# Side-chain swaps in a minibinder against arsenate reductase

The target is arsenate reductase from Pseudomonadota.

Target sequence: MITVYGIPNCDTVKKARKWLDERGVTYSFHDFKKGGLTPERAADWIAELGVEKVVNKRGTTWKKLDPAIQESVTDTTAPALLASHTSLVKRPVIDLGEIRLIGFDKSVQADLEALLD

Starting binder sequence: SMSPEKAEQVAHVYAFAYLWYLEAGKKEPIERVIREFAKIFGVSEEEAERALEKEMEKIKAEQQ

A model of the two together, with the target as the first chain:
């Protein structure tokens, strides 16, 4: 089962879904705004990928956080924070079962091509 | 150095993690929270645990 996590109006998520649709790939879509994110799932993603890959530091949600809070976001503290503020998760997260990919740049697309062949 | 307001905000972040790991029964992450808190605030791990428990009780009261 392939699952794409994100929000439907995010351009990068739209690009990822279109790319999968055009290739006939079956996947479930998990909308963070409807389904949320458990701290346990966030912790699993962080354990695999690291806080630097999972946390979205480019958006307004991150930029509005007090710098002291920003500095206190670590592999240990991030799971609960991400679960309560899902906009802090980079989008999309593409869950292939055994591994997760984050974002949808050329590198992720190349990885998907290789893994889905 | 950290202002009192910033210190309270950082403590709150760690206490949220502490509460979740306690409720989930995850012993190793609990010990990590205590160690990291102790390093940040320059206190013993025993002092850190007491501070985290105090802050966690505030969070629990807010959830009721």
């Amino acid at each position: 089962m392939i699952t794409v996590y994100g929000i439907p109006n995010c351009d990068t998520v739209k690009k990822a879904r279109k790319w999968l649709d055009e290739r006939g790939v079956t996947y479930s879509f998990h909308d963070f705004k409807k389904g949320g994110l458990t701290p346990e799932r966030a912790a699993d993603w962080i354990a695999e990928l690291g806080v630097e890959k999972v946390v979205n530091k480019r958006g307004t949600t991150w930029k509005k956080l007090d710098p002291a809070i920003q500095e206190s976001v670590t592999d240990t503290t991030a799971p609960a924070l991400l679960a309560s503020h899902t906009s802090l998760v980079k989008r999309p997260v593409i869950d292939l079962g055994e591994i997760r990919l984050i974002g949808f740049d050329k590198s992720v697309q190349a990885d998907l091509e290789a893994l889905l062949d | 150095s950290m202002s009192p307001e910033k210190a309270e905000q950082v403590a709150h972040v760690y206490a949220f993690a502490y509460l979740w790991y306690l409720e989930a029964g995850k012993k190793e992450p609990i010990e990590r929270v205590i160690r990291e808190f102790a390093k940040i605030f320059g206190v013993s791990e025993e002092e850190a645990e007491r501070a985290l428990e105090k802050e966690m009780e505030k969070i629990k009261a807010e959830q009721q």

All structures and effects on binding are computed rather than measured, and they may be mistaken.

## Tyr14Gln

Swapping binder Tyr14 for glutamine decreases predicted affinity relative to the starting design, which remains the template, the best design so far. Tyr14, on helix 1, rests against target Thr77, whereas the mutant cannot be placed reliably on the target. A flexible, polar amide is probably a poor substitute for a broad ring against this threonine.

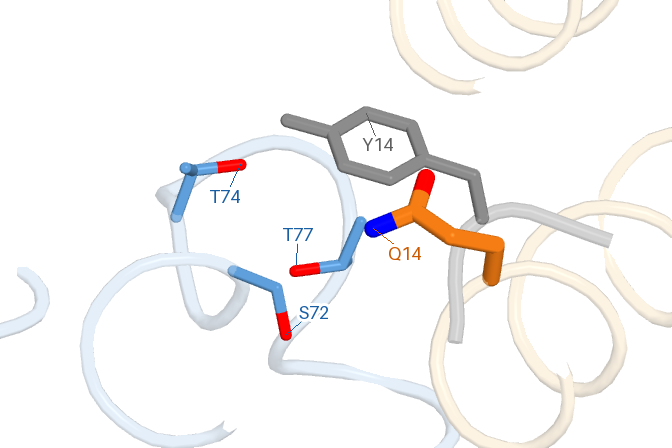
Tyr14Gln with target Ser72, Thr74 and Thr77; in close-ups the old side chain is gray, the new one orange and the target's residues blue. The close-ups each come from a single predicted structure, whose polar contacts are dashed; the description keeps to bonds found in a majority of the models.

## Lys6Leu

Predicted affinity increases with Lys6Leu, and the swap enters the template. On helix 1, the lysine touches only target Ala68, while leucine also reaches Asp66 and Ile69. Its branched hydrocarbon plausibly suits the nonpolar Ala68 and Ile69 better than a charged chain does. Other contacts shift too: binder Val10 replaces Val13 against target Ile69, binder Val13 and Tyr14 meet target Ser72, and binder Val33 leaves target Thr76.

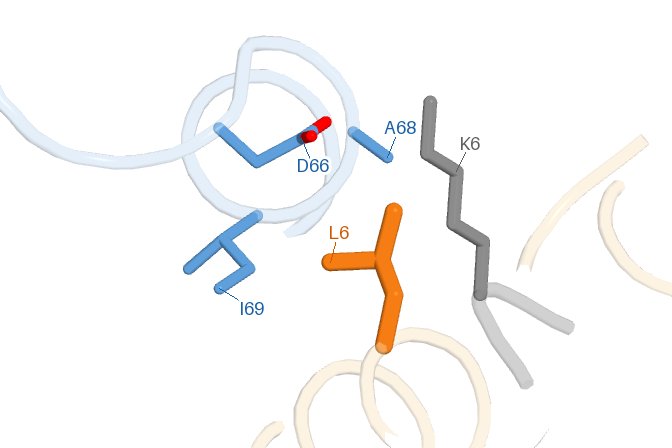
Lys6Leu with target Asp66, Ala68 and Ile69.

## Trp20Arg and Pro29Ser

Together, Trp20Arg and Pro29Ser sharply decrease predicted affinity, and neither is kept. Trp20 on helix 1 covers target Pro39, Glu40, Pro79 and Ala80 and hydrogen-bonds to Glu40, while Pro29 on helix 2 only grazes target Thr76. The mutant has no dependable binding mode. Loss of the indole is the likelier cause, since aromatic rings pack well against prolines, but the swaps are not tested separately.

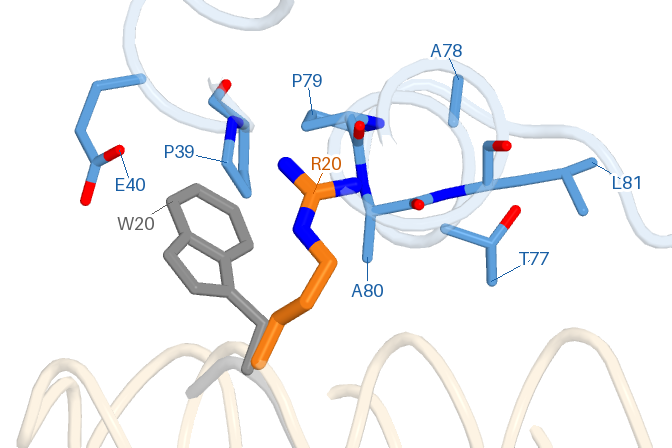
Trp20Arg, overlaid on the template's pose, with target Pro39, Glu40, Pro79 and Ala80.

## Tyr21Thr

Tyr21Thr causes a large decrease in predicted affinity and is discarded. Tyr21 on helix 1 lies against target Thr76 and hydrogen-bonds to its backbone. With threonine, the binder's placement becomes uncertain. Threonine also has a hydroxyl, but presumably holds it too close to the helix to make the same bond, and it offers no ring for packing.

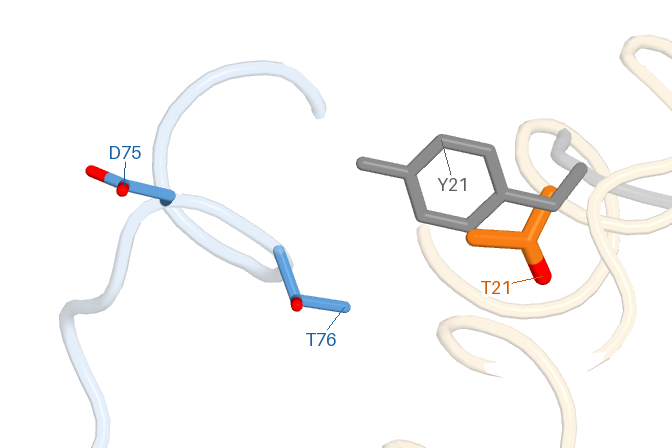
Tyr21Thr with target Asp75 and Thr76.

## Val10Asn and Trp20Arg

When Val10Asn accompanies Trp20Arg, predicted affinity decreases steeply, so the template stands. Binder Val10 normally contacts target Ala68 and Ile69, and Trp20 spans the patch around target Pro39 and Pro79. Both swaps put polar groups at largely nonpolar contacts of helix 1, and no well-defined complex emerges. The recurrence of Trp20Arg casts suspicion on it without clearing Val10Asn.

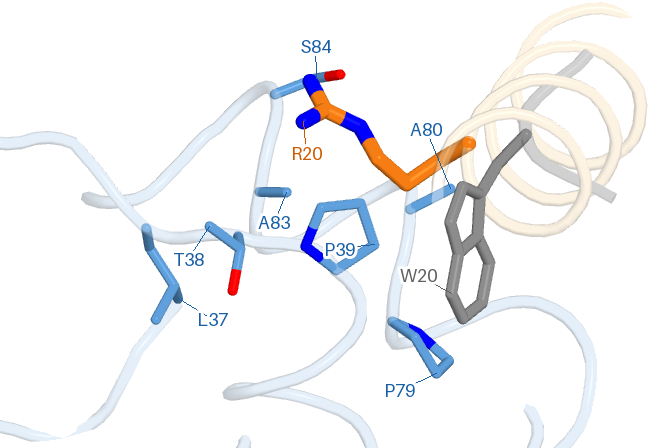
Trp20Arg, overlaid on the template's pose, with target Pro39, Pro79, Ala80 and Ser84.

## Val13His

The Val13His mutant shows decreased predicted affinity and is set aside. Val13 on helix 1 touches target Ser72, Thr77 and Leu81. Histidine keeps Ser72 and Leu81 and adds a hydrogen bond to Ser72, but loses Thr77. Binder Met2, Val10 and Val33 gain contacts with target Ala68, Ser72 and Thr76, respectively, while binder Trp20 loses its hydrogen bond to target Glu40. The bulkier, more polar ring may shift the binder at a cost that the new contacts do not repay.

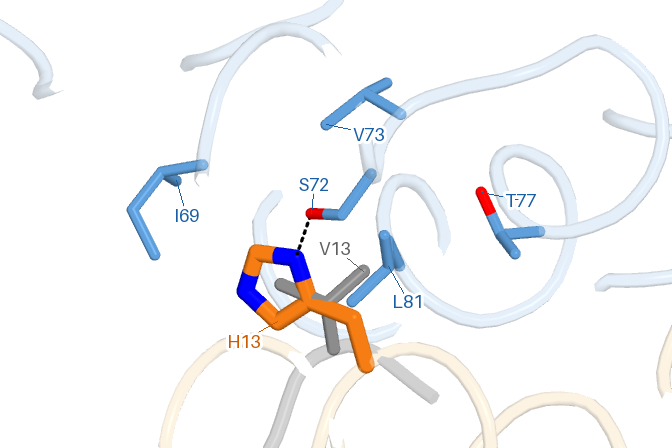
Val13His with target Ile69, Ser72, Thr77 and Leu81.

## Leu6Met and Arg32Gln

Combining Leu6Met with Arg32Gln greatly decreases predicted affinity, and the template is retained. Leu6 on helix 1 sits against target Asp66, Ala68 and Ile69, and Arg32 on helix 2 hydrogen-bonds to target Thr76. The mutant's position is too uncertain to assign new contacts. Flexible methionine may fit less snugly than branched leucine, and glutamine has less reach than arginine, but this pair alone cannot distinguish the two effects.

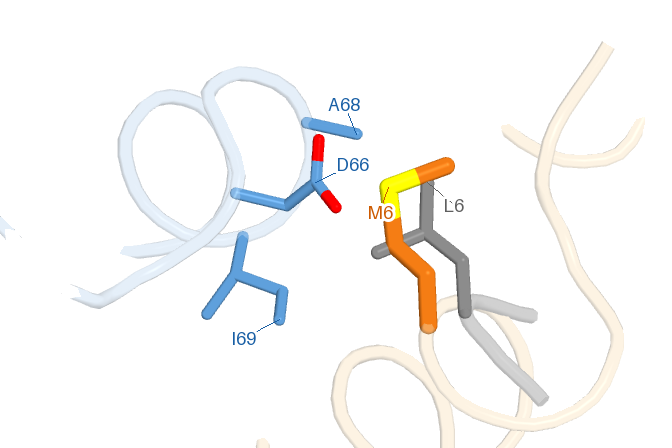
Leu6Met with target Asp66, Ala68 and Ile69.

## Ala17Thr

Predicted affinity decreases strongly with Ala17Thr, so alanine stays. Its methyl group projects from helix 1 onto target Thr77, whereas the threonine mutant finds no convincing placement. The two surfaces probably approach too closely here to admit a larger, branched side chain. Threonine's lower preference for helices could add to the cost.

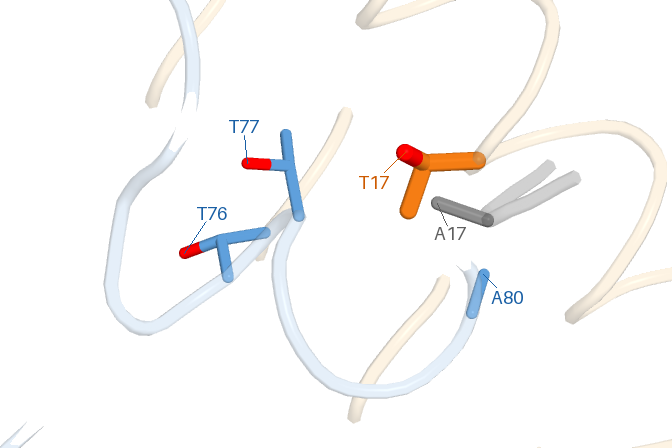
Ala17Thr with target Thr76, Thr77 and Ala80.

## Ile40Phe

Ile40Phe causes a large increase in predicted affinity and joins Lys6Leu in the template. Ile40 on helix 2 makes no consistent contact with the target, but phenylalanine lies against target Ala68 and Glu71. The ring appears to bridge a gap that isoleucine cannot, perhaps covering the alanine methyl and the hydrocarbon portion of the glutamate. Both binder helices now engage target Ala68.

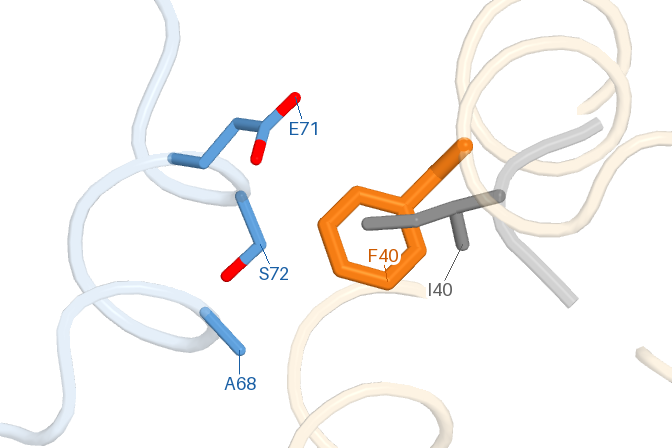
Ile40Phe with target Ala68, Glu71 and Ser72.

## Val10Gln and Trp20Leu

With Val10Gln and Trp20Leu, predicted affinity decreases sharply, and both are dropped. In the template, binder Val10 meets target Ala68 and Ile69, while Trp20 contacts target Pro39, Glu40, Ala43 and Pro79 and hydrogen-bonds to Glu40. No trustworthy arrangement is obtained for the mutant. Leucine is nonpolar but lacks the indole's breadth and hydrogen-bond donor, and glutamine brings an amide to a nonpolar contact. Either change could be responsible.

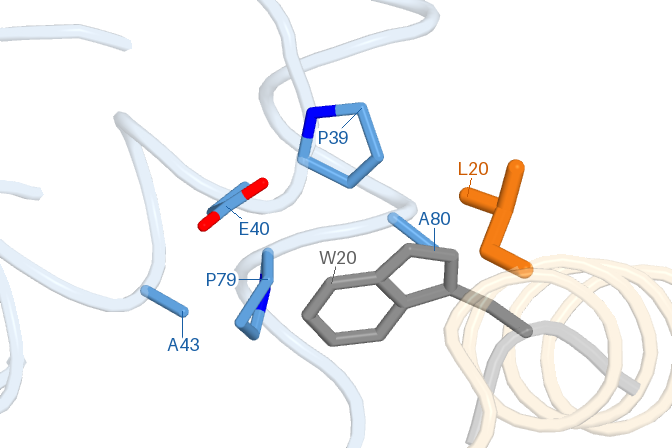
Trp20Leu with target Pro39, Glu40, Ala43 and Pro79.

## Tyr14Phe and Phe16Met

Together, Tyr14Phe and Phe16Met greatly increase predicted affinity, and both helix 1 swaps pass into the template. Phe14 keeps the tyrosine's contacts with target Ser72 and Thr77, suggesting that the hydroxyl is dispensable. At binder position 16, phenylalanine touches target Ala80, whereas methionine touches Leu81, a plausible partner for a flexible nonpolar chain. Binder Phe40 also gains target Ser72, and binder Val13 loses target Thr77. These modest changes do not fully explain so large a gain, and neither swap can be credited alone.

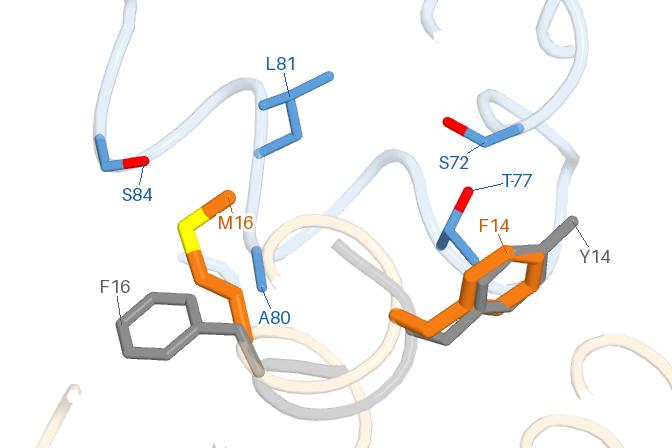
Tyr14Phe and Phe16Met with target Ser72, Thr77, Ala80 and Leu81.

## Met16Ser and Phe40Glu

The mutant carrying Met16Ser and Phe40Glu has decreased predicted affinity and is not adopted. Ser16 gives up methionine's contact with target Leu81 and only brushes Ala80. Glu40 loses the ring's packing against target Ala68, Glu71 and Ser72, and places a negative charge near that of Glu71. Binder Val13 regains target Thr77. Lost nonpolar contact and charge repulsion are both reasonable explanations, in unknown proportions.

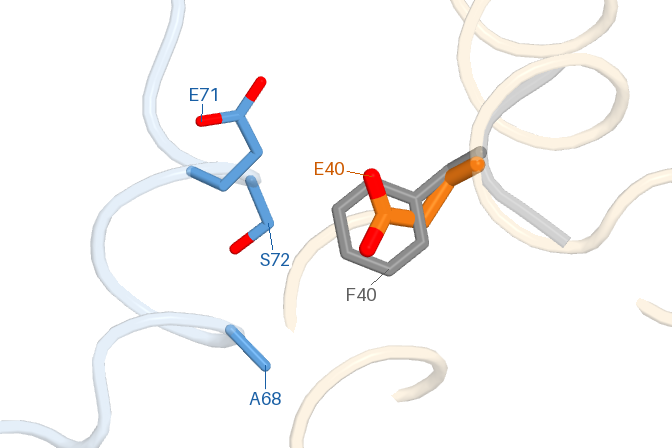
Phe40Glu with target Ala68, Glu71 and Ser72.

## Glu36Leu

Glu36Leu leaves predicted affinity essentially unchanged, and the template keeps glutamate. Glu36 on helix 2 touches and hydrogen-bonds to target Thr74 and Thr76, while leucine retains only packing against Thr76. The bonds may bring little net benefit, as is common when water can satisfy the same polar groups.

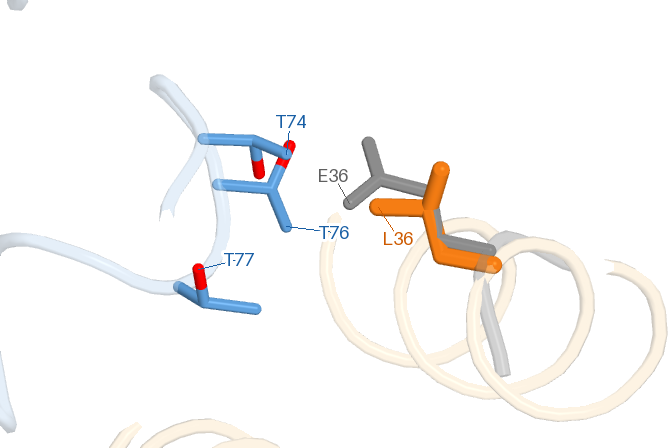
Glu36Leu with target Thr74, Thr76 and Thr77.

## Val33Ala

Predicted affinity is about the same with Val33Ala, which is not carried forward. Val33 on helix 2 rests on target Thr76, which the shorter alanine scarcely reaches, and binder Val13 recovers its contact with target Thr77. Either the valine contributes little or this small rearrangement offsets its loss.

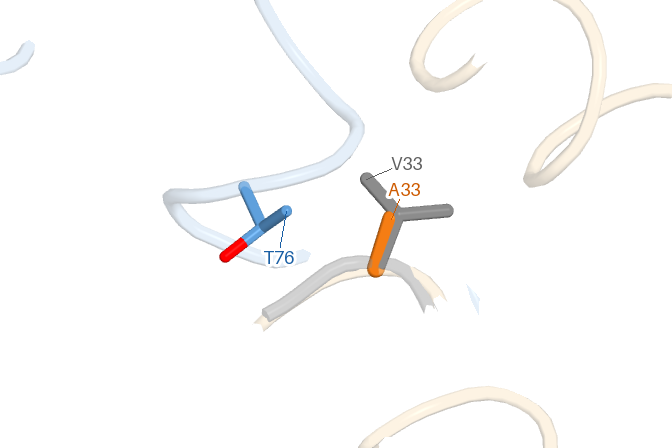
Val33Ala with target Thr76.

## Arg32Gln

On its own, Arg32Gln has little effect on predicted affinity, and arginine remains in the template. The hydrogen bond to target Thr76 gives way to simple packing, and binder Glu36 stops packing against that threonine. Arginine's bond therefore seems dispensable. This points toward Leu6Met as the liability in the earlier pair, although the template has since changed and may now tolerate Arg32Gln better.

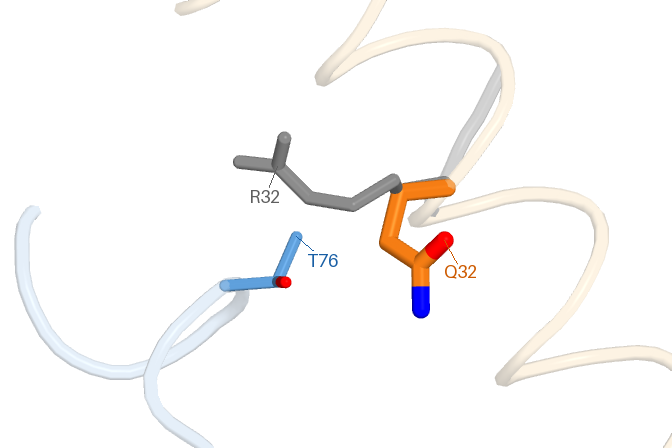
Arg32Gln with target Thr76.

## Ala17Tyr and Pro29Phe

Pairing Ala17Tyr with Pro29Phe decreases predicted affinity by a wide margin, and neither is retained. Binder Ala17 sits against target Thr77, and Pro29 makes only glancing contact with target Thr76. With both enlarged, the complex is poorly defined. Crowding at position 17 would agree with the Ala17Thr result, though a contribution from Pro29Phe cannot be excluded.

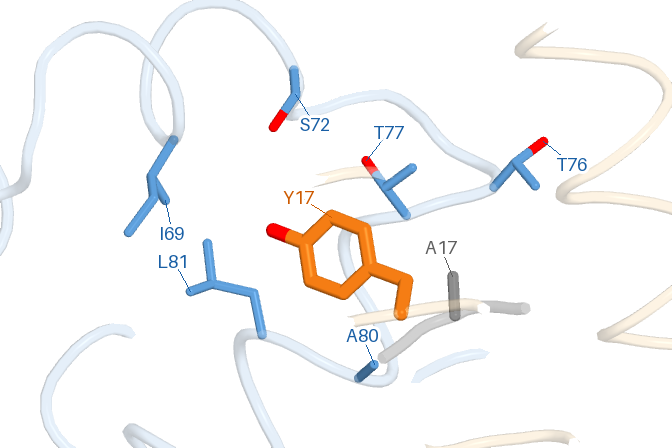
Ala17Tyr with target Ser72, Thr76, Thr77, Ala80 and Leu81.

## Met16Leu

Met16Leu makes no appreciable difference to predicted affinity, so methionine stays. Leucine preserves the contact with target Leu81, which binder Val13 now also touches. This helix 1 position seems to accept either medium-sized nonpolar side chain, with no particular need for sulfur.

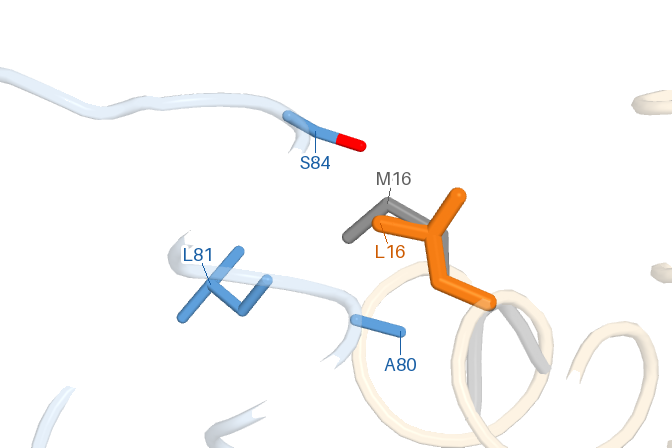
Met16Leu with target Ala80, Leu81 and Ser84.

## Lys6Leu, Tyr14Phe, Phe16Met and Ile40Phe combined

The best design overall carries these four swaps. Its predicted affinity is greatly increased over that of the starting design, and its interface is modelled with confidence.

Final binder sequence: SMSPELAEQVAHVFAMAYLWYLEAGKKEPIERVIREFAKFFGVSEEEAERALEKEMEKIKAEQQ

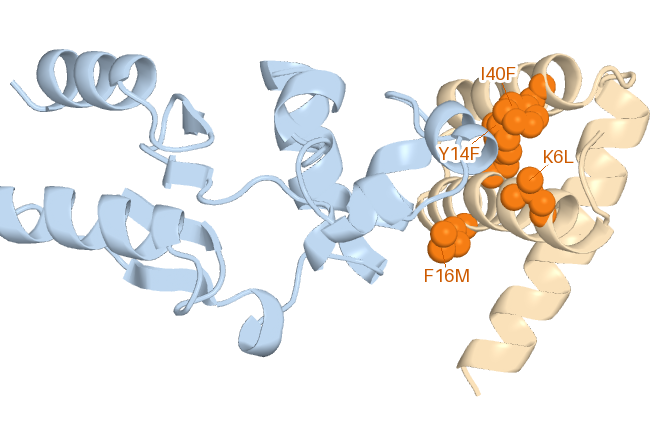
The whole final complex, with the target pale blue, the binder pale orange and the side chains that differ from the start as orange spheres.

The predictions favor a largely nonpolar face on binder helix 1. Leu6 and Val10 cover target Ala68 and Ile69, with binder Gln9 also touching Ile69. Valine is preferred to histidine at position 13, and an aromatic ring at 14 suits target Ser72 and Thr77. Methionine or leucine serves at 16 against target Leu81, and a small alanine at 17 against Thr77. Tyr21 reaches the backbone of target Thr76. Trp20 appears to anchor the patch around target Pro39 and Pro79, although it is only ever replaced alongside another swap.

On helix 2, the predictions favor phenylalanine at 40, against target Ala68, Glu71 and Ser72. Binder positions 32, 33 and 36, around target Thr76, each tolerate the single swap tried, even when hydrogen bonds are lost.

The predictions argue against enlarging Ala17, shortening Tyr21 or replacing the ring at 14 with an amide. Less certainly, because the evidence comes from paired swaps, they also disfavor replacing Trp20, methionine at 6, polar side chains at 10 or 16, and a negative charge at 40 beside target Glu71.